# Reading an antibody interface on a bacterial carrier domain

The target is a bacterial carrier domain-containing protein, or possibly one domain of it.

Target sequence: MNNIETKCVQLFSKIMGVPAKSIGDHSSPDTIEEWDSLLHVELIANLEKTFSIQISPEEGIELEDFKSIVSIVENKLH

The binder is an antibody Fv, with each chain numbered sequentially.

Starting design: VH: QVQLVQSGAEVKKPGASVKVSCKASGYTLTDFYIHWVRQAPGQGLEWIGEFIPYRSAANYNEKFKSKATMTVDTSTNTAYMELSSLRSEDTAVYYCASIGRRRIYRDSGYWGQGTLVTVSS VL: DIQMTQSPSSLSASVGDRVTITCSASSSVRSLYWYQQKPGKAPKLLIYDTSNLASGVPSRFSGSGSGTDYTFTISSLQPEDIATYYCQQQRILFATFGQGTKVEIK

A model of the two together, with the target as the first chain:
């Protein structure tokens, strides 16, 4: 697990209030009941702050599994 | 028995406000997301937003963010939506719908009977 | 934002016919919902998560699809199936309905 993915797991776990070990590539609102619209907005804001990146509203709408969250952060950082 | 009962029809003048109520019985609102949907005469369904009672906050469709205000009164188990600055194009039937917070309740949703709001010009 | 386009907008079919309605999304969605609405009534959920029948829904209704292309089918149209049918996508941040498909008996 690379440094970006590790930070994403830690951030996701903190925001959603779920154990880090329960987070995988297929984690989604369908598998994580805590993942609601309000925590999604908080997650996006915290990703922007933690990684010093900008995620547009259109991009944030598309981020509905953990794999896509890691992918957008990786893409934004290069 | 789970039910959502909405307040009665309203006739309003342009520029007025209206507050539609949606009373739940047979369950506690904090276990559900409350969605609001409208349907103009002869038109399709349009999502207004959702209220998350557990978080005491709403997520609005951007189109309605300055028009609609959603609240919940947990003591009366009643959701509300207030529409401000009414215009004739706001004439519609407004529905509340209760969707379970937990995945096991997603196979059933409960809809209110609808509230007609007519804005006469 | 995601636009949902249903096809056809209306159809007329005979009792016993197989009826198919498609729903296309402007970008990929995770799953789709199908609703039935009769005149003067609230929508009724028929299909959740693309292919699962909601509680109490007859087995003649079905759904399938993935990505941007989804299909709703009534295997043998019944007189009580006269209604307008809506697809709906639900992202975590917002939901969008298709424009509806009116189904009539000829």
């Amino acid at each position: 697990m690379n440094n970006i993915e590790t930070k994403c797991v830690q951030l996701f776990s903190k925001i959603m209030g779920v154990p880090a070990k329960s987070i995988g590539d297929h984690s989604s609102p369908d598998t994580i009941e805590e993942w609601d619209s309000l925590l999604h907005v908080e997650l996006i804001a915290n990703l922007e702050k933690t990684f010093s990146i900008q995620i547009s509203p259109e991009e944030g709408i598309e981020l509905e599994d953990f794999k896509s969250i890691v992918s957008i952060v990786e893409n934004k950082l290069h | 028995q789970v039910q959502l009962v909405q307040s009665g029809a309203e006739v309003k003048k342009p520029g007025a406000s209206v507050k539609v109520s949606c009373k739940a019985s047979g369950y506690t609102l904090t276990d559900f997301y409350i969605h609001w949907v409208r349907q103009a005469p002869g038109q399709g369904l349009e999502w207004i937003g959702e209220f998350i009672p557990y978080r005491s906050a709403a997520n609005y469709n951007e189109k309605f963010k300055s028009k609609a205000t959603m609240t919940v009164d947990t003591s009366t188990n009643t959701a509300y939506m207030e529409l401000s600055s009414l215009r004739s194009e706001d004439t519609a039937v407004y529905y509340c719908a209760s969707i379970g917070r937990r995945r096991i309740y997603r196979d059933s949703g409960y809809w209110g009977q609808g509230t007609l709001v007519t804005v006469s010009s | 934002d995601i636009q949902m386009t249903q096809s056809p907008s209306s159809l007329s079919a005979s009792v016993g016919d197989r009826v198919t309605i498609t729903c296309s999304a402007s970008s990929s969605v995770r799953s789709l919902y199908w609703y039935q609405q009769k005149p003067g009534k609230a929508p009724k959920l028929l299909i959740y998560d693309t292919s699962n029948l909601a509680s109490g829904v007859p087995s003649r209704f079905s759904g399938s699809g993935s990505g941007t292309d989804y299909t709703f089918t009534i295997s043998s149209l019944q007189p009580e199936d006269i209604a307008t049918y809506y697809c709906q996508q639900q992202r975590i941040l917002f939901a969008t309905f298709g424009q509806g498909t009116k189904v009539e008996i000829k």

The target's site combines helical residues, Ser37 to Val41 and Gly60 to Glu62, with neighbouring loops that carry the acidic Asp30, Glu33, Asp36 and Glu64. None of these binders has been made or tested; structures and outcomes alike are computed. Each candidate carries one swap and is compared with the baseline, the best design so far.

## The light-chain CDR3 loop

Problem: Light-chain Ile92 nestles among the target's Pro29, Trp35, Asp36, His40 and Glu64, and its backbone hydrogen-bonds to Glu64. Does I92L compromise predicted recognition?

Solution: No, predicted recognition is about the same, and the baseline stays. Leucine keeps all these contacts, suggesting that either isomer fits, although two contacts elsewhere fade.

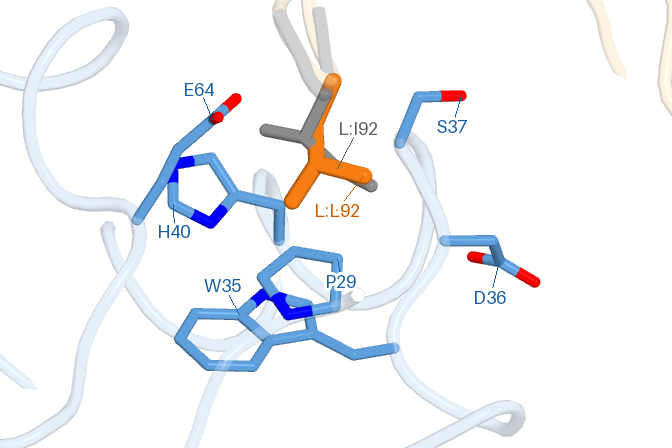
Light-chain I92L beside target Pro29, Trp35, Asp36, His40 and Glu64, with the old side chain gray, the new one orange and target residues blue. The close-ups each come from a single predicted structure, whose polar contacts are dashed; some don't hold up in repeat predictions, and the text doesn't count them.

Problem: Light-chain Arg91 lies against target Ile61, Glu62 and Glu64, forming a salt bridge with Glu62 and a hydrogen bond to the Ile61 backbone. Which way does R91Y shift predicted affinity?

Solution: Neither way; computed affinity is about the same, so arginine stays. Tyrosine loses both polar bonds but touches the same three residues. Covering this surface may matter more than pairing charges.

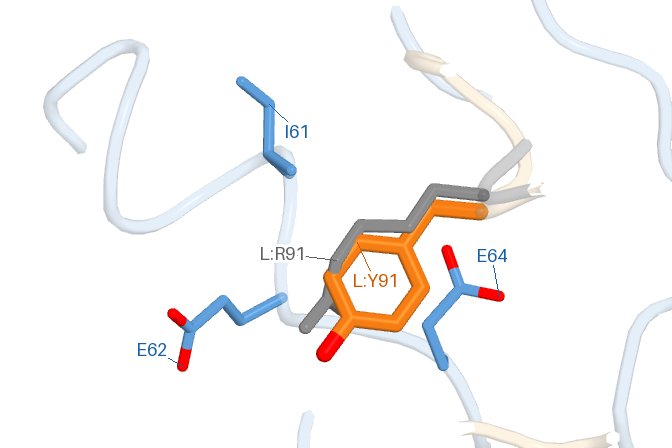
Light-chain R91Y beside target Ile61, Glu62 and Glu64.

Problem: Light-chain Phe94 touches target Ile61. Is the F94Y candidate predicted to bind more weakly than the baseline, or more strongly?

Solution: Probably neither, and the swap is set aside. The ring still meets Ile61 and the added hydroxyl finds no target partner, while light-chain Arg91 loses its packing against Ile61.

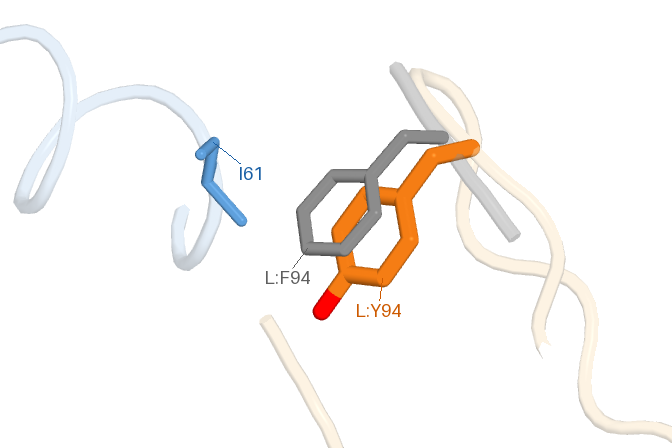
Light-chain F94Y beside target Ile61.

## Heavy-chain CDR2 and light-chain position 94

Problem: Heavy-chain Arg55 rests against target Asp36, Leu38 and Leu39 and forms a salt bridge with Asp36. How does R55W fare against the baseline?

Solution: It fares far worse in prediction and is dropped. No reliable binding arrangement emerges. Tryptophan offers greasy surface for the leucines but no charge for Asp36, a plausible cause.

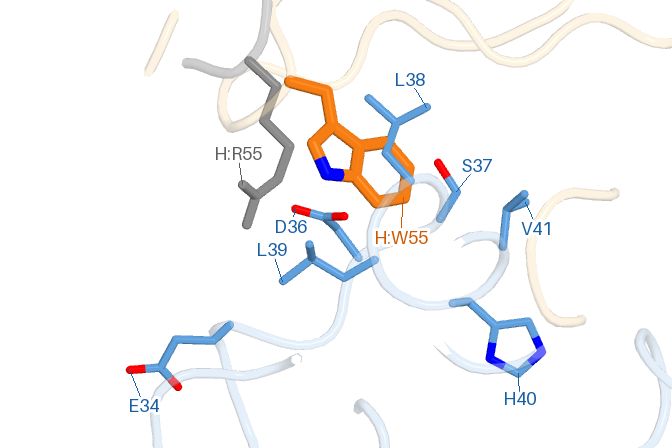
Heavy-chain R55W laid onto the earlier design's pose, near target Asp36, Leu38 and Leu39.

Problem: Heavy-chain Ile52 contacts target Asp36 and Leu38. Is I52L predicted to give tighter binding, making it worth synthesizing?

Solution: Yes, it is predicted to bind better and becomes the baseline. Leucine touches the same two residues, so its contacts do not explain the gain; its different branching may simply fit better. Elsewhere, light-chain Arg30 gains packing against target Asp30, heavy-chain Arg106 loses its salt bridge to that residue, and light-chain Phe94 slips off Ile61.

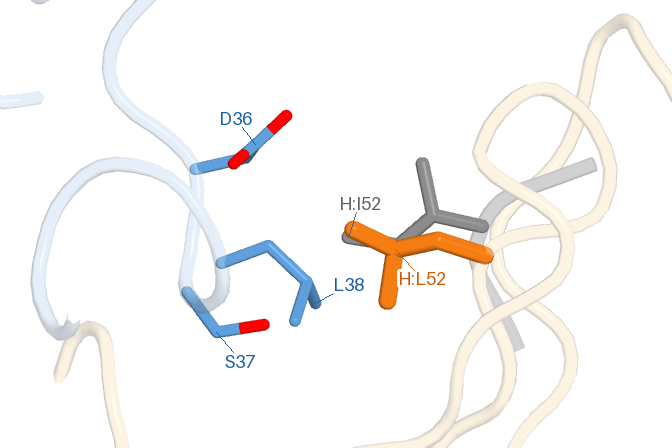
Heavy-chain I52L beside target Asp36, Ser37 and Leu38.

Problem: Light-chain Phe94 now has no steady target contact. Would F94L be expected to leave the binder binding any differently?

Solution: Yes, more strongly by prediction, and the swap joins I52L in the baseline. Leucine restores contact with target Ile61, although light-chain Arg91 loses a salt bridge to Glu64. A smaller, flexible hydrophobic side chain may settle against Ile61 more easily than a ring.

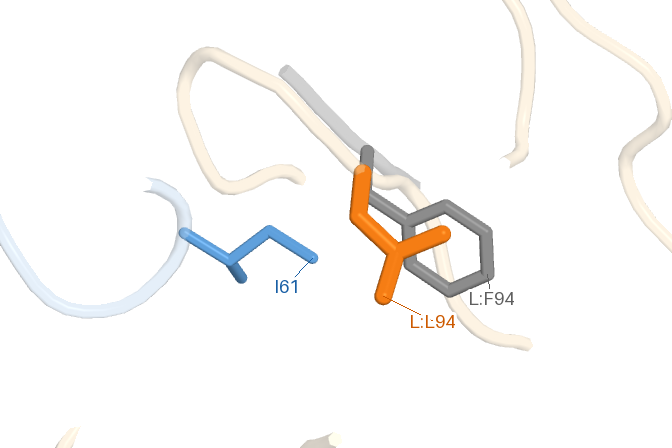
Light-chain F94L beside target Ile61.

Problem: In this baseline, heavy-chain Tyr54 hydrogen-bonds to target Asp36. Does Y54R compromise predicted recognition?

Solution: Yes, predicted recognition suffers badly, so tyrosine stays. Arginine makes no steady target contact, and light-chain Arg91 loses packing against Glu62. A nearby acid evidently does not guarantee a salt bridge; the tyrosine's placement probably matters.

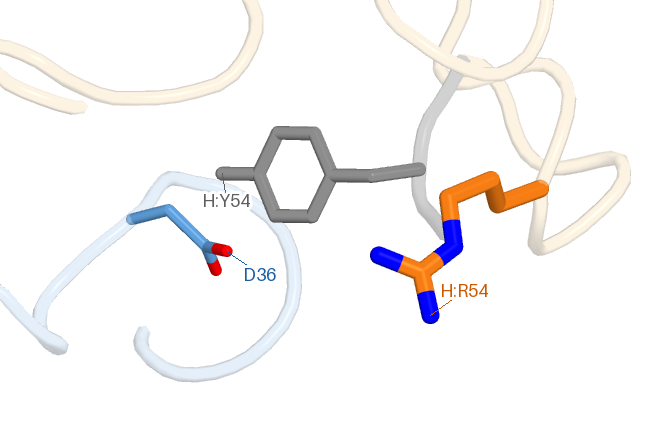
Heavy-chain Y54R near target Asp36.

Problem: Heavy-chain Arg55 still bridges to target Asp36 and lies along Leu38 and Leu39. Which way does R55N shift computed affinity?

Solution: Downward; predicted affinity drops steeply, and the swap is rejected. The complex cannot be modelled with confidence. Asparagine is polar but short and neutral, so it probably replaces neither the charge nor the reach.

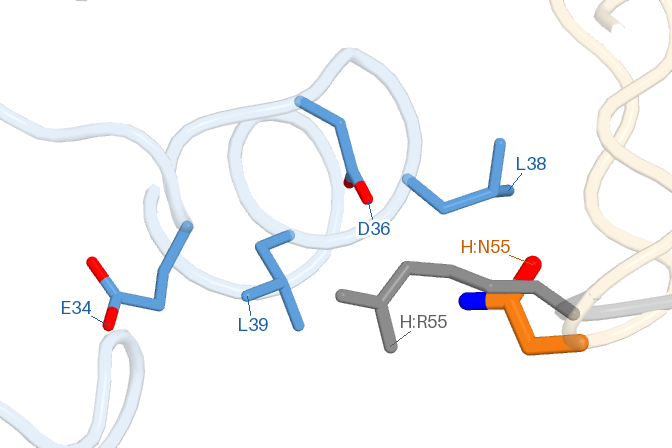
Heavy-chain R55N laid onto the earlier design's pose, near target Asp36, Leu38 and Leu39.

Problem: Light-chain Leu94 touches target Ile61. Is the L94Y candidate expected to bind more weakly than the baseline, or more strongly?

Solution: More weakly, by prediction, so leucine remains. Tyrosine still reaches Ile61, and heavy-chain Arg103 even gains a backbone hydrogen bond to Glu33, so the contacts do not explain the loss. The result does fit the earlier comparisons, in which tyrosine matches phenylalanine and leucine beats phenylalanine.

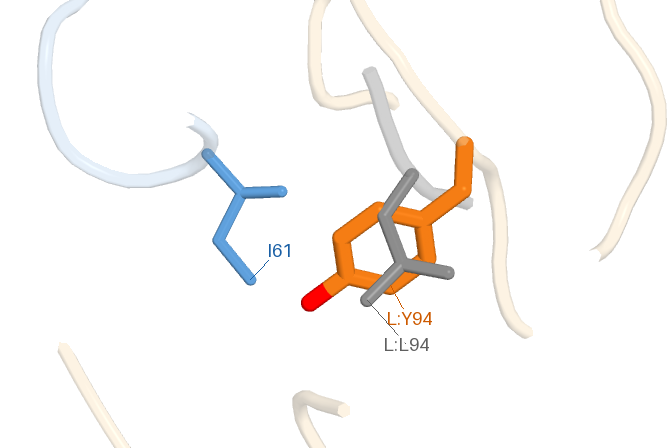
Light-chain L94Y beside target Ile61.

## The two CDR3 loops

Problem: Heavy-chain Arg103 now only grazes target Glu33. How does R103K fare against the baseline?

Solution: It is predicted to fare about equally and is not kept. Lysine brushes Asp30 and Glu33. Exchanging one positive side chain for another probably matters little at such a loose contact.

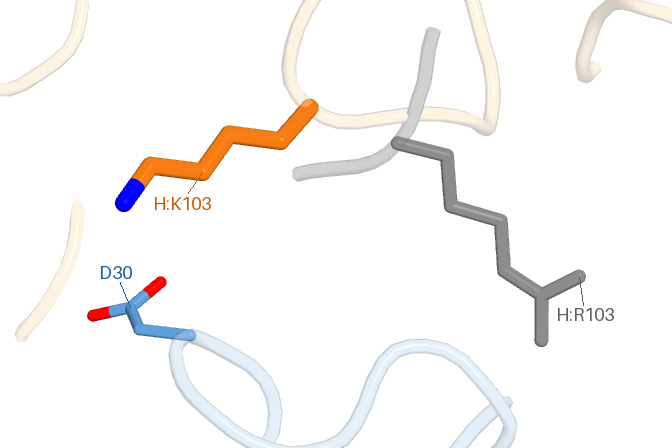
Heavy-chain R103K near target Asp30, with the old binder laid onto the new pose.

Problem: Light-chain Ile92 retains its original contacts and also touches target Ser37. Is I92Y predicted to give tighter binding, making it worth synthesizing?

Solution: No, it is predicted to bind far worse, and isoleucine stays. No trustworthy pose is found. Since leucine is tolerated here, the likely trouble is a large polar ring in a hollow sized for an aliphatic side chain.

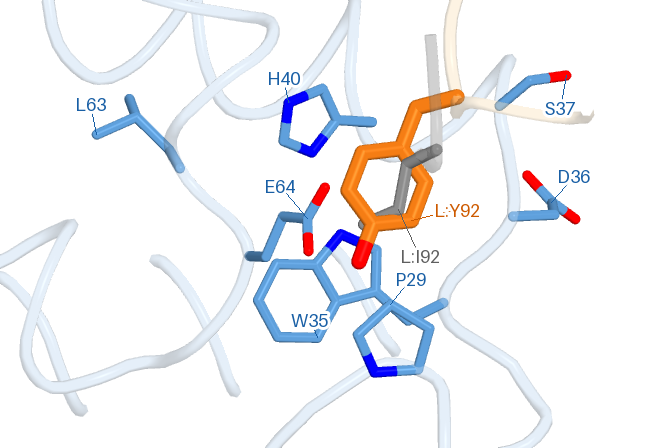
Light-chain I92Y among target Pro29, Trp35, Asp36, Ser37, His40 and Glu64.

## Around the target's Asp36 and Leu38

Problem: Heavy-chain Leu52 sits against target Asp36 and Leu38. Would L52Q be expected to leave the binder binding any differently?

Solution: Yes, far more weakly by prediction, so leucine is retained. Glutamine keeps Leu38 and adds a hydrogen bond to Ser37, but both it and heavy-chain Arg55 lose their packing against Asp36. One new bond apparently cannot repay the loss of a snug nonpolar fit.

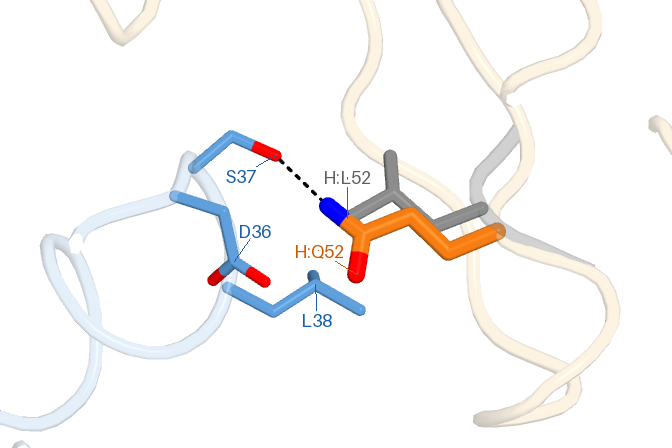
Heavy-chain L52Q beside target Asp36, Ser37 and Leu38.

Problem: Heavy-chain Arg55 pairs with target Asp36 while touching Leu38 and Leu39. Does R55Y compromise predicted recognition?

Solution: Yes, severely in the model, and arginine stays. Again there is no dependable pose. Tryptophan, asparagine and tyrosine differ in size and polarity but all lack a positive charge, which points to the salt bridge, perhaps together with arginine's long, flexible stem.

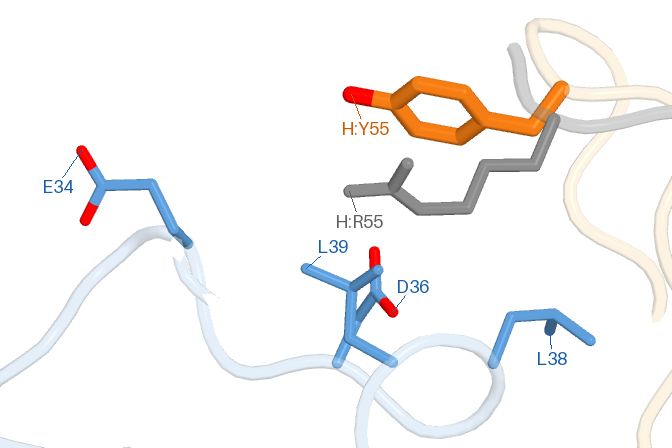
Heavy-chain R55Y laid onto the earlier design's pose, near target Asp36, Leu38 and Leu39.

Problem: Heavy-chain Ala57 touches target Leu38. Which way does A57F shift predicted affinity?

Solution: Upward; computed affinity rises, and this candidate becomes the baseline. Phenylalanine contacts both Ser37 and Leu38, while heavy-chain Leu52 gives up its contact with Leu38. The ring probably covers helix surface that alanine leaves exposed.

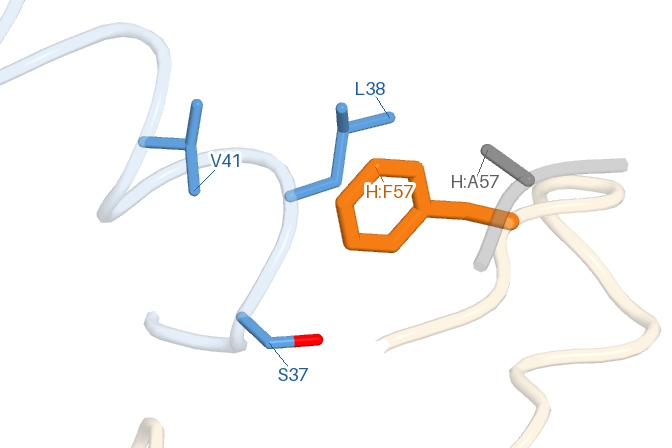
Heavy-chain A57F beside target Ser37, Leu38 and Val41.

## Heavy-chain CDR3 and CDR2

Problem: Heavy-chain Ser108, in CDR3, has no steady target contact. Is the S108T candidate predicted to bind more weakly than the baseline, or more strongly?

Solution: Probably neither, and serine stays. Threonine also remains clear of the target, so its extra methyl group presumably has little to offer. Light-chain Arg91 loses packing against Glu62 without evident cost.

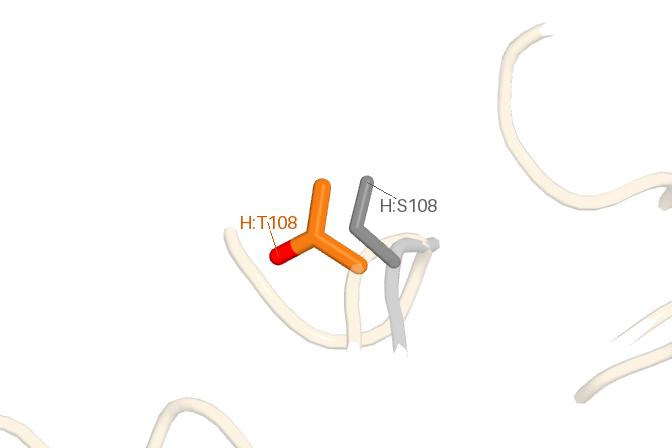
Heavy-chain S108T, with no target residue close enough to be drawn.

Problem: Heavy-chain Tyr54, in CDR2, holds its hydrogen bond to target Asp36. How does Y54P fare against the baseline?

Solution: It is predicted to fare worse and is dropped. Proline makes no lasting target contact and may also constrain the loop. Both replacements tried here lose the bond to Asp36, suggesting that it contributes.

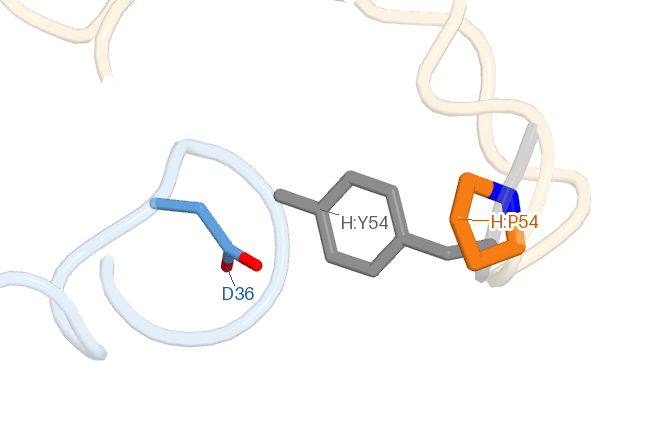
Heavy-chain Y54P near target Asp36.

## What the target wants

The best design combines heavy-chain I52L+A57F with light-chain F94L. Its modelled interface is confident, and it is predicted to bind far better than the starting design.

Final design: VH: QVQLVQSGAEVKKPGASVKVSCKASGYTLTDFYIHWVRQAPGQGLEWIGEFLPYRSFANYNEKFKSKATMTVDTSTNTAYMELSSLRSEDTAVYYCASIGRRRIYRDSGYWGQGTLVTVSS VL: DIQMTQSPSSLSASVGDRVTITCSASSSVRSLYWYQQKPGKAPKLLIYDTSNLASGVPSRFSGSGSGTDYTFTISSLQPEDIATYYCQQQRILLATFGQGTKVEIK

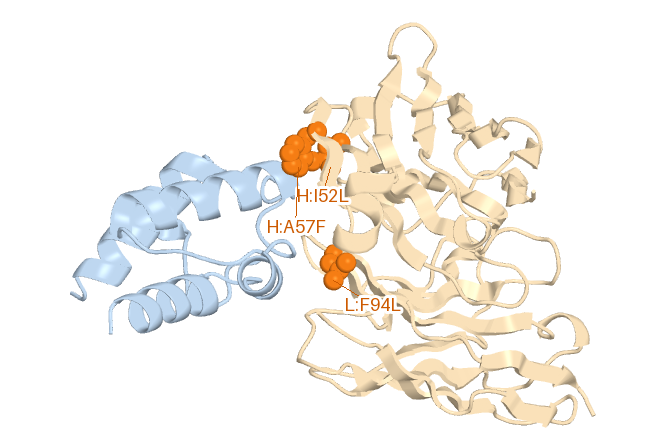
The whole final complex, with the target pale blue, the binder pale orange and the side chains that differ from the start as orange spheres.

Around target Asp36 to Leu39, the predictions favor a heavy-chain CDR2 with arginine at 55 for the salt bridge, tyrosine at 54 for the hydrogen bond, leucine at 52 for close packing and phenylalanine at 57 to cover Ser37 and Leu38. In the light chain, they favor isoleucine or leucine at 92, in the hollow by Trp35 and His40, and leucine at 94 against Ile61.

Light-chain 91 accepts arginine or tyrosine, and heavy-chain 103 and 108 tolerate the conservative swaps tried. Heavy-chain Glu50 and Asn59 and light-chain Arg30 and Leu93 also meet the target, but their preferences are untested.

The predictions discourage neutral replacements for heavy-chain Arg55, arginine or proline at heavy-chain 54, polar glutamine at heavy-chain 52, and aromatic rings at light-chain 92 or 94. Although the site is acidic, every predicted gain comes from fitting a nonpolar side chain while keeping the polar anchors to Asp36.